The starting design is a 65-residue minibinder with three helices, and it has no well-defined position on its target, a cyclin-like domain-containing protein from Rhabditida. All structures and binding outcomes here are computed from models of the two proteins together, not measured.

Target: MAWIEKQKSFHRRFQNLRFFGCSLIQEGAVLLKLPQVAAATGQILFQRFYYLKSFLKFRYEHTVMACLLLASKIEEEPRRTRDVYNVFYRLEQLHKLRESGRPVNE

Starting binder: MSKKEEKKYEKGLDELAELIKLFLKLDNSDDPEDKKKADKVFKKIPKVMDELHGGGFFDEIERNR

A model of the two together, with the target as the first chain:
């Protein structure tokens, strides 16, 4: 029975990270002033990459950043890698604050 | 060292963007041979992504923020 509950928890967490990753791509695109077509392309890439790779092997944050960088290059609105990394680092900190209810940077 | 890893990551991103552009071009074609090539290109994408993530580059980004 514990094995079954572990499988259910894994699947729920996996689905939440997929949804959360797409939300991060949208938020990052807004902060980077990318057009919505680039945000949509990045979300499509993230969802397709998710199906092609073991999610457990790599952190979703790195996949999220790569997908938006790729989308920016594909839509011919490139952003600097460092600018993208800074935006997503900031977003990650903000989402940690929401989960904890306490300032992470304090 | 971290500059070398960043340059390697950027090169990998450029390669991956080119693969995705090629996939989209081939997948939008009506030519059955292009559809076959599109599948082949699409299967390469996870391999290139694995190479980007497997080098420890993201740990270096954390230190350089």
């Amino acid at each position: 029975m514990a094995w079954i509950e572990k499988q259910k928890s894994f699947h729920r967490r996996f689905q939440n990270l997929r949804f959360f990753g797409c939300s991060l791509i949208q938020e990052g695109a807004v902060l980077l002033k990318l057009p919505q077509v680039a945000a949509a392309t990045g979300q499509i890439l993230f969802q397709r990459f998710y199906y092609l790779k073991s999610f457990l092997k790599f952190r979703y944050e790195h996949t999220v950043m790569a997908c938006l960088l790729l989308a920016s290059k594909i839509e011919e609105e490139p952003r600097r890698t460092r600018d993208v990394y800074n935006v997503f680092y900031r977003l990650e900190q903000l989402h940690k604050l929401r989960e904890s209810g306490r300032p992470v940077n304090e | 060292m971290s500059k070398k890893e960043e340059k390697k990551y950027e090169k990998g991103l450029d390669e991956l963007a080119e693969l995705i552009k090629l996939f989209l071009k081939l997948d939008n074609s009506d030519d059955p041979e292009d559809k076959k090539k599109a599948d082949k290109v699409f299967k390469k994408i996870p391999k290139v992504m694995d190479e980007l993530h497997g080098g420890g580059f993201f740990d270096e980004i954390e230190r350089n923020r």

Each variant is compared with the parent sequence, the best design so far.

## Variant 1: position 16

Mutating binder leucine 16 to tryptophan, in helix 1, is predicted to diminish binding. Neither design docks reliably, so contacts cannot say why the larger side chain fares worse. Leu16 stays.

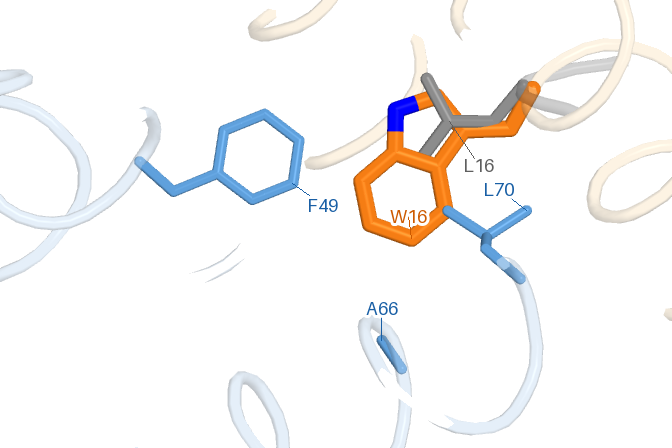
Leucine 16 to tryptophan near target Phe49, Ala66 and Leu70, with old side chains gray, new ones orange and target residues blue. Dashes in these pictures mark polar contacts in a single prediction; the text follows the consensus of the predictions, so the two can differ.

## Variant 2: positions 6 and 58

With glutamate 6 to aspartate in helix 1 and phenylalanine 58 to lysine in helix 3, the variant scores below the parent sequence and is dropped. One mutation shortens an acid and the other replaces a ring with a charge, but no settled pose explains the decline.

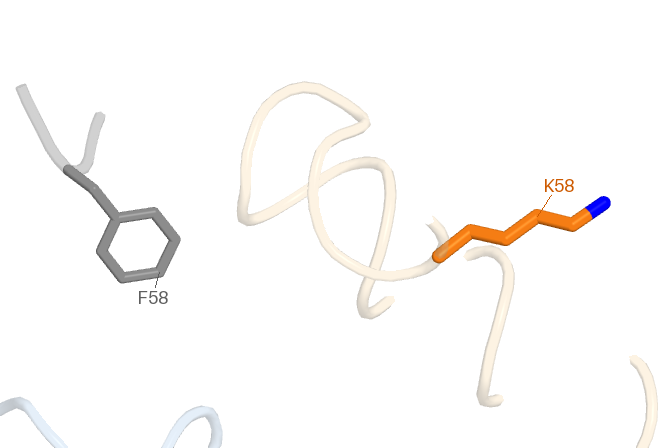
Phenylalanine 58 to lysine, with the old binder overlaid on the new pose and no target residue close enough to draw.

## Variant 3: positions 9 and 61

Tyrosine 9 to phenylalanine and isoleucine 61 to tryptophan together make the modelled interaction stronger, and both carry forward. A definite pose appears. Binder Phe9, in helix 1, rests against target Leu69 and Thr81. Binder Trp61, in helix 3, lies against target Glu61, Met65, Tyr85, Phe88 and Tyr89, while its backbone hydrogen-bonds to both tyrosines. A broad ring plausibly suits this aromatic patch, though the credit cannot be divided.

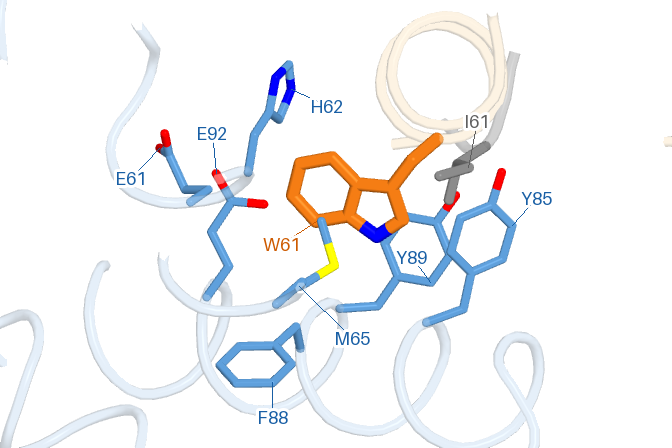
Isoleucine 61 to tryptophan among target Glu61, Met65, Tyr85, Phe88 and Tyr89.

## Variant 4: positions 13, 64 and 65

Leucine 13 to valine, asparagine 64 to histidine and arginine 65 to tyrosine are predicted to be very damaging together, and are discarded. The pose becomes uncertain. Binder Leu13 reaches target Leu69, Leu70 and Lys73, which valine may be too short to do. Binder Asn64 only grazes target Tyr89, but the terminal Arg65 forms salt bridges with target Glu61 and Glu92 that tyrosine cannot replace.

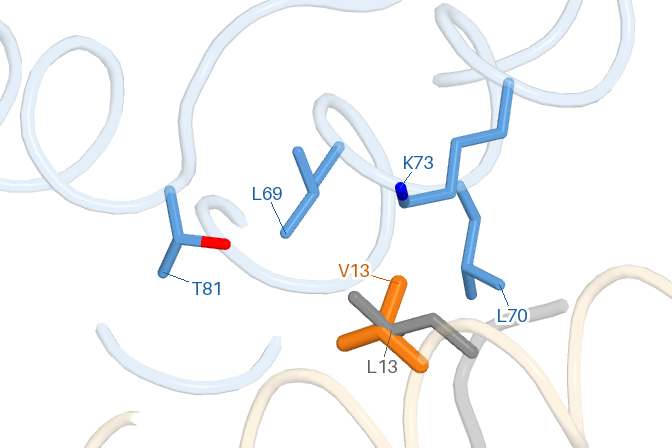
Leucine 13 to valine beside target Leu69, Leu70, Lys73 and Thr81.

## Variant 5: position 61

Changing tryptophan 61 to proline makes the modelled interaction much weaker. The binder no longer docks consistently. Proline removes the ring that covers target Met65 and the neighbouring aromatics, and lacks the backbone NH that a helix needs, so packing and shape probably both suffer. Trp61 stays.

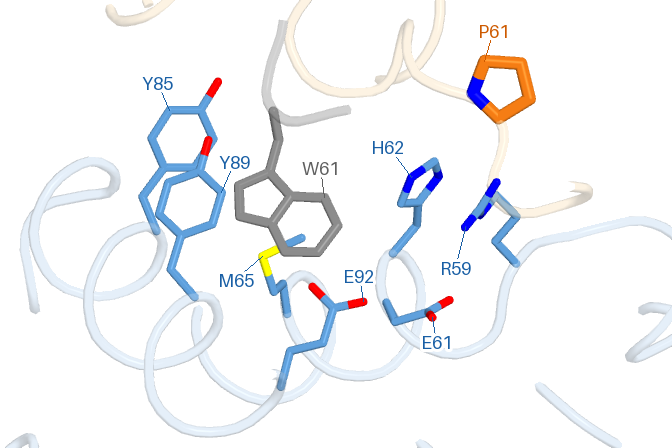
Tryptophan 61 to proline, overlaid on the earlier pose near target Met65, Tyr85 and Tyr89.

## Variant 6: positions 11, 24 and 42

Lysine 11 to arginine, leucine 24 to phenylalanine and phenylalanine 42 to tryptophan are jointly predicted to boost binding, giving a new parent sequence. Binder position 11 has no lasting contact either way, while position 24 now brushes target Leu45. In helix 2, binder Trp42 meets target Arg48 and Phe49, whereas phenylalanine met Leu52. Tryptophan often packs well against arginines and other rings, although its contribution is not isolated.

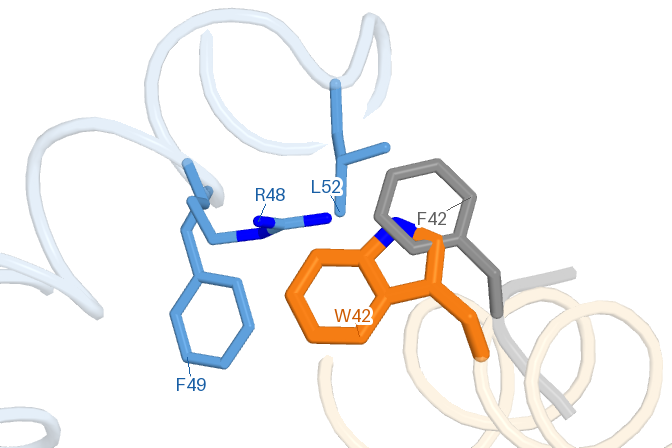
Phenylalanine 42 to tryptophan beside target Arg48, Phe49 and Leu52.

## Variant 7: positions 57, 58 and 60

A variant combining phenylalanine 57 to tyrosine, phenylalanine 58 to tyrosine and glutamate 60 to leucine scores far below the parent sequence and is set aside. No clear pose survives these helix 3 mutations. In the parent, binder Phe57 contacts target Thr81 and Tyr85, binder Phe58 contacts target His62 and Met65, and binder Glu60 makes a backbone hydrogen bond to target Tyr85. The added hydroxyls may be costly to bury.

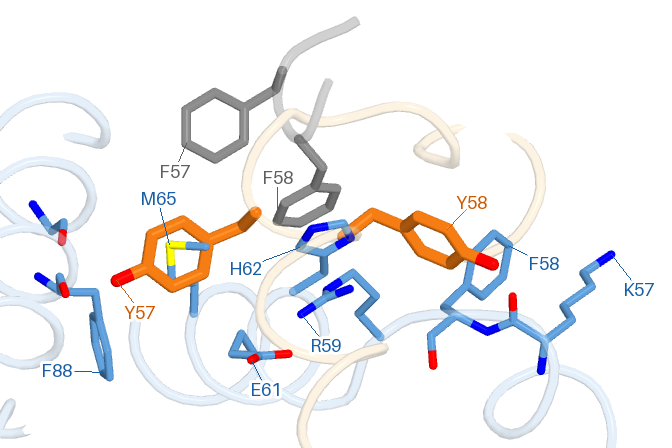
Phenylalanines 57 and 58 to tyrosine, overlaid on the earlier pose near target His62, Met65 and Phe88.

## Variant 8: position 54

Glycine 54 to lysine is predicted to be advantageous and joins the parent sequence. Contacts do not explain this: neither residue holds onto the target, and binder His53 loses its packing against target His62. Lysine favors helices more than glycine does, so it may steady the end of helix 2.

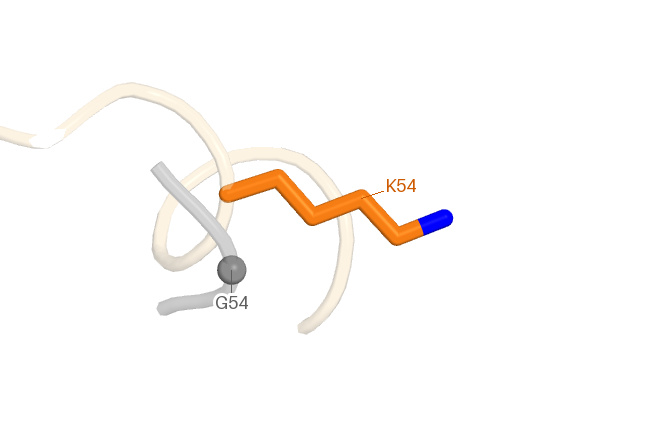
Glycine 54 to lysine, with no target residue close enough to draw.

## Variant 9: positions 24, 58 and 60

After phenylalanine 24 to threonine, phenylalanine 58 to tyrosine and glutamate 60 to serine, the modelled interaction gets far weaker, so none is kept. Docking becomes unreliable. Binder Phe24 and Glu60 only skim target Leu45 and Tyr85 respectively, making the change at Phe58, which sits on target His62 and Met65, a plausible but unproven cause.

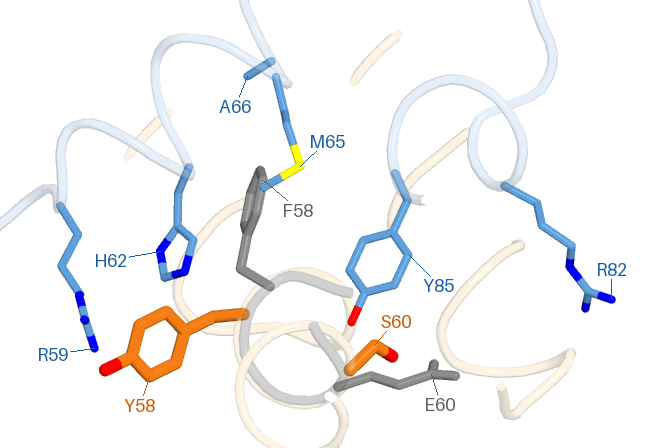
Phenylalanine 58 to tyrosine and glutamate 60 to serine near target His62, Met65, Arg82 and Tyr85.

## Variant 10: positions 57 and 61

Phenylalanine 57 to tyrosine with tryptophan 61 to leucine is predicted to diminish binding, and the parent sequence stands. Binder Tyr57 keeps target Thr81 but loses Tyr85. Binder Leu61 touches only target Tyr85, giving up the hydrogen bond to its backbone and the packing on Glu61, Met65 and Phe88. Leucine seems too small for this patch, and a new salt bridge from binder Lys21 to target Glu76 apparently cannot compensate.

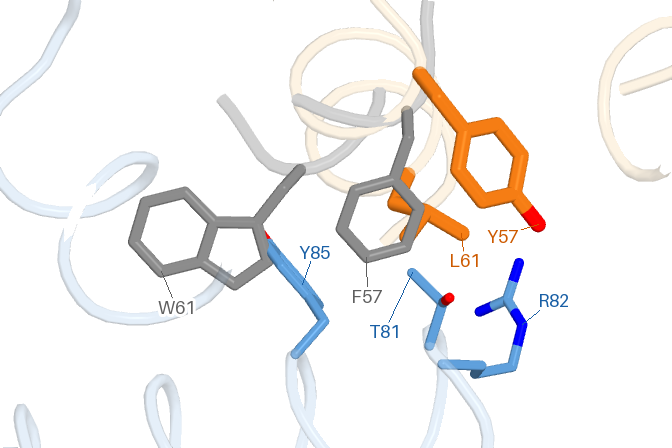
Tryptophan 61 to leucine and phenylalanine 57 to tyrosine near target Thr81, Arg82 and Tyr85, with the old binder overlaid on the new pose.

## Variant 11: position 58

On its own, phenylalanine 58 to asparagine is predicted to be severely damaging and is rejected. Binder Asn58 hydrogen-bonds to target His62 and touches the target's own Phe58, but leaves Met65. Next door, binder Phe57 loses target Thr81 and Tyr85. The ring at 58 therefore seems to seat this stretch of helix 3 in a way a hydrogen bond cannot.

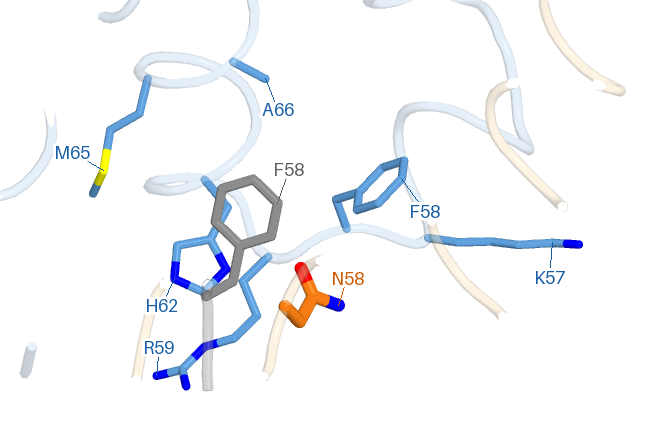
Phenylalanine 58 to asparagine near target Phe58, His62 and Met65.

## Variant 12: positions 24 and 64

Pairing phenylalanine 24 to tryptophan with asparagine 64 to valine scores far below the parent sequence, which is retained. Binder Trp24 extends a light touch on target Leu45 into packing against Thr41, Leu45 and Ile74, but binder Phe23 loses target Arg48 and binder Met49 loses target Phe49. Valine also forfeits the hydrogen bond from binder Asn64 to target Tyr85. Either crowding or that missing bond could be responsible.

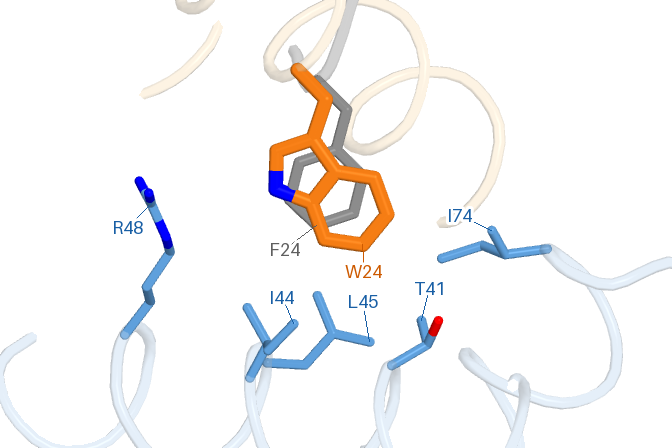
Phenylalanine 24 to tryptophan beside target Thr41, Leu45, Arg48 and Ile74.

## Variant 13: position 58

Phenylalanine 58 to glutamate is predicted to diminish binding sharply, so Phe58 remains. The pose shifts as binder Glu58 hydrogen-bonds to target His62 and the backbone of target Arg59, abandoning Met65. Binder Phe57 again loses target Thr81 and Tyr85, and binder Leu13 loses target Leu70. As with asparagine, polar bonds appear a poor trade for nonpolar packing.

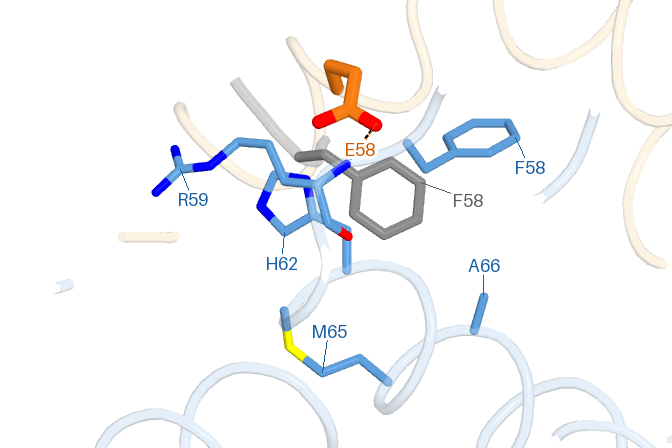
Phenylalanine 58 to glutamate near target Arg59, His62 and Met65.

## Variant 14: positions 3 and 41

The modelled interaction gets stronger with lysine 3 to glutamate and valine 41 to threonine, and both are adopted. Neither position engages the target before or after, so any effect seems indirect. Along helix 2, binder Ile45 and Pro46 gain target Phe55 and binder Asp50 gains target Phe58, while binder Met49 loses target Phe49.

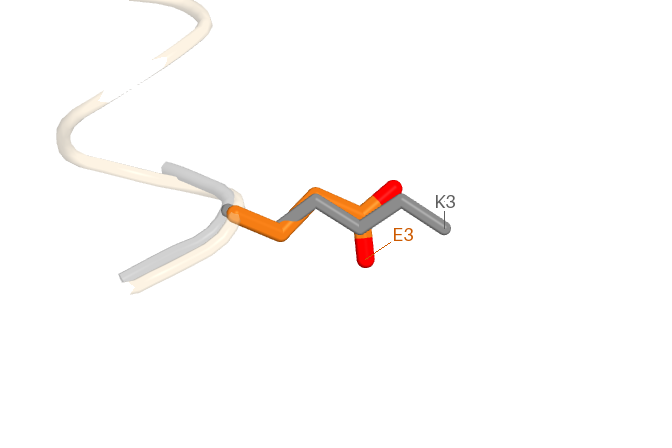
Lysine 3 to glutamate, with no target residue close enough to draw.

## Variant 15: positions 58 and 60

Phenylalanine 58 to isoleucine plus glutamate 60 to threonine is predicted to be highly damaging, and neither is kept. The pose is again undefined. Isoleucine is nonpolar but has no flat ring to offer target His62 and Met65, and threonine cannot reproduce the salt bridge binder Glu60 now makes with target Arg82. Both are also beta-branched, which may unsettle helix 3.

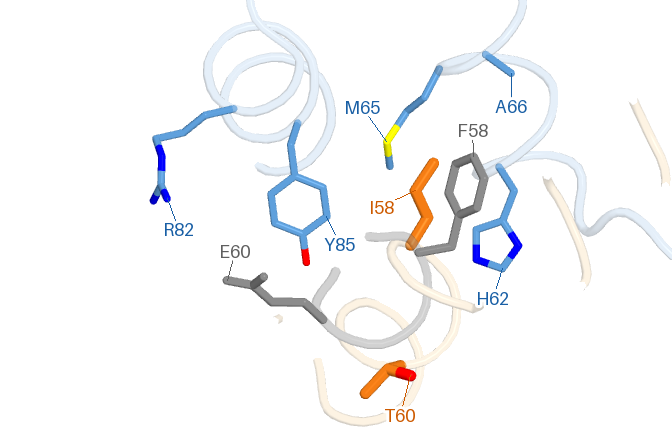
Phenylalanine 58 to isoleucine and glutamate 60 to threonine near target His62, Met65, Arg82 and Tyr85.

## Variant 16: positions 46 and 50

Proline 46 to lysine and aspartate 50 to isoleucine are predicted to be tolerated, scoring about level with the parent sequence, which stays. Binder Lys46 keeps target Leu52 but loses Phe55. Binder Ile50 picks up target Phe55 and keeps target Phe58, but gives up the salt bridge to target Lys57. These exchanges may roughly cancel.

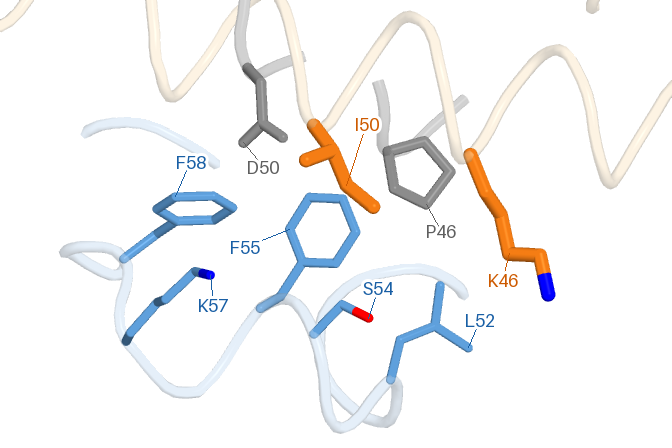
Proline 46 to lysine and aspartate 50 to isoleucine near target Leu52, Phe55, Lys57 and Phe58.

## What the target favors

Variant 14 is the best overall, scoring far above the starting design with a well-defined predicted interface. It carries the mutations from variants 3, 6, 8 and 14.

Final binder: MSEKEEKKFERGLDELAELIKLFFKLDNSDDPEDKKKADKTWKKIPKVMDELHKGGFFDEWERNR

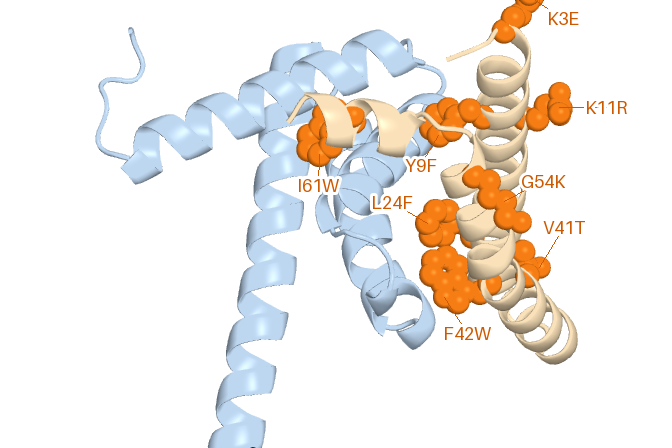
The final complex, with the target pale blue, the binder pale orange and side chains that differ from the start as orange spheres.

The predictions favor an aromatic core on binder helix 3: Phe57 against target Thr81 and Tyr85, Phe58 against target His62 and Met65, and Trp61 across target Met65, Tyr85, Phe88 and Tyr89. Single mutations support Phe58 and Trp61 most directly.

The other helices extend this nonpolar surface. Binder Phe9, Leu13, Leu16 and Ile20 line the target's Leu69, Leu70 and Ile74, while binder Trp42, Ile45 and Met49 cover target Arg48, Phe49 and Phe55. Complementary charges surround it, with binder Glu10 and Asp14 meeting target Lys73, binder Glu60 meeting target Arg82, and binder Arg65 meeting target Glu61 and Glu92.

The predictions argue against polar residues at binder position 58 and proline at 61. With less certainty, because other mutations came along, they also discourage tyrosine at 57 or 58, isoleucine at 58, smaller side chains at 13 or 61, tryptophan at 24, and replacing Glu60 or Asn64.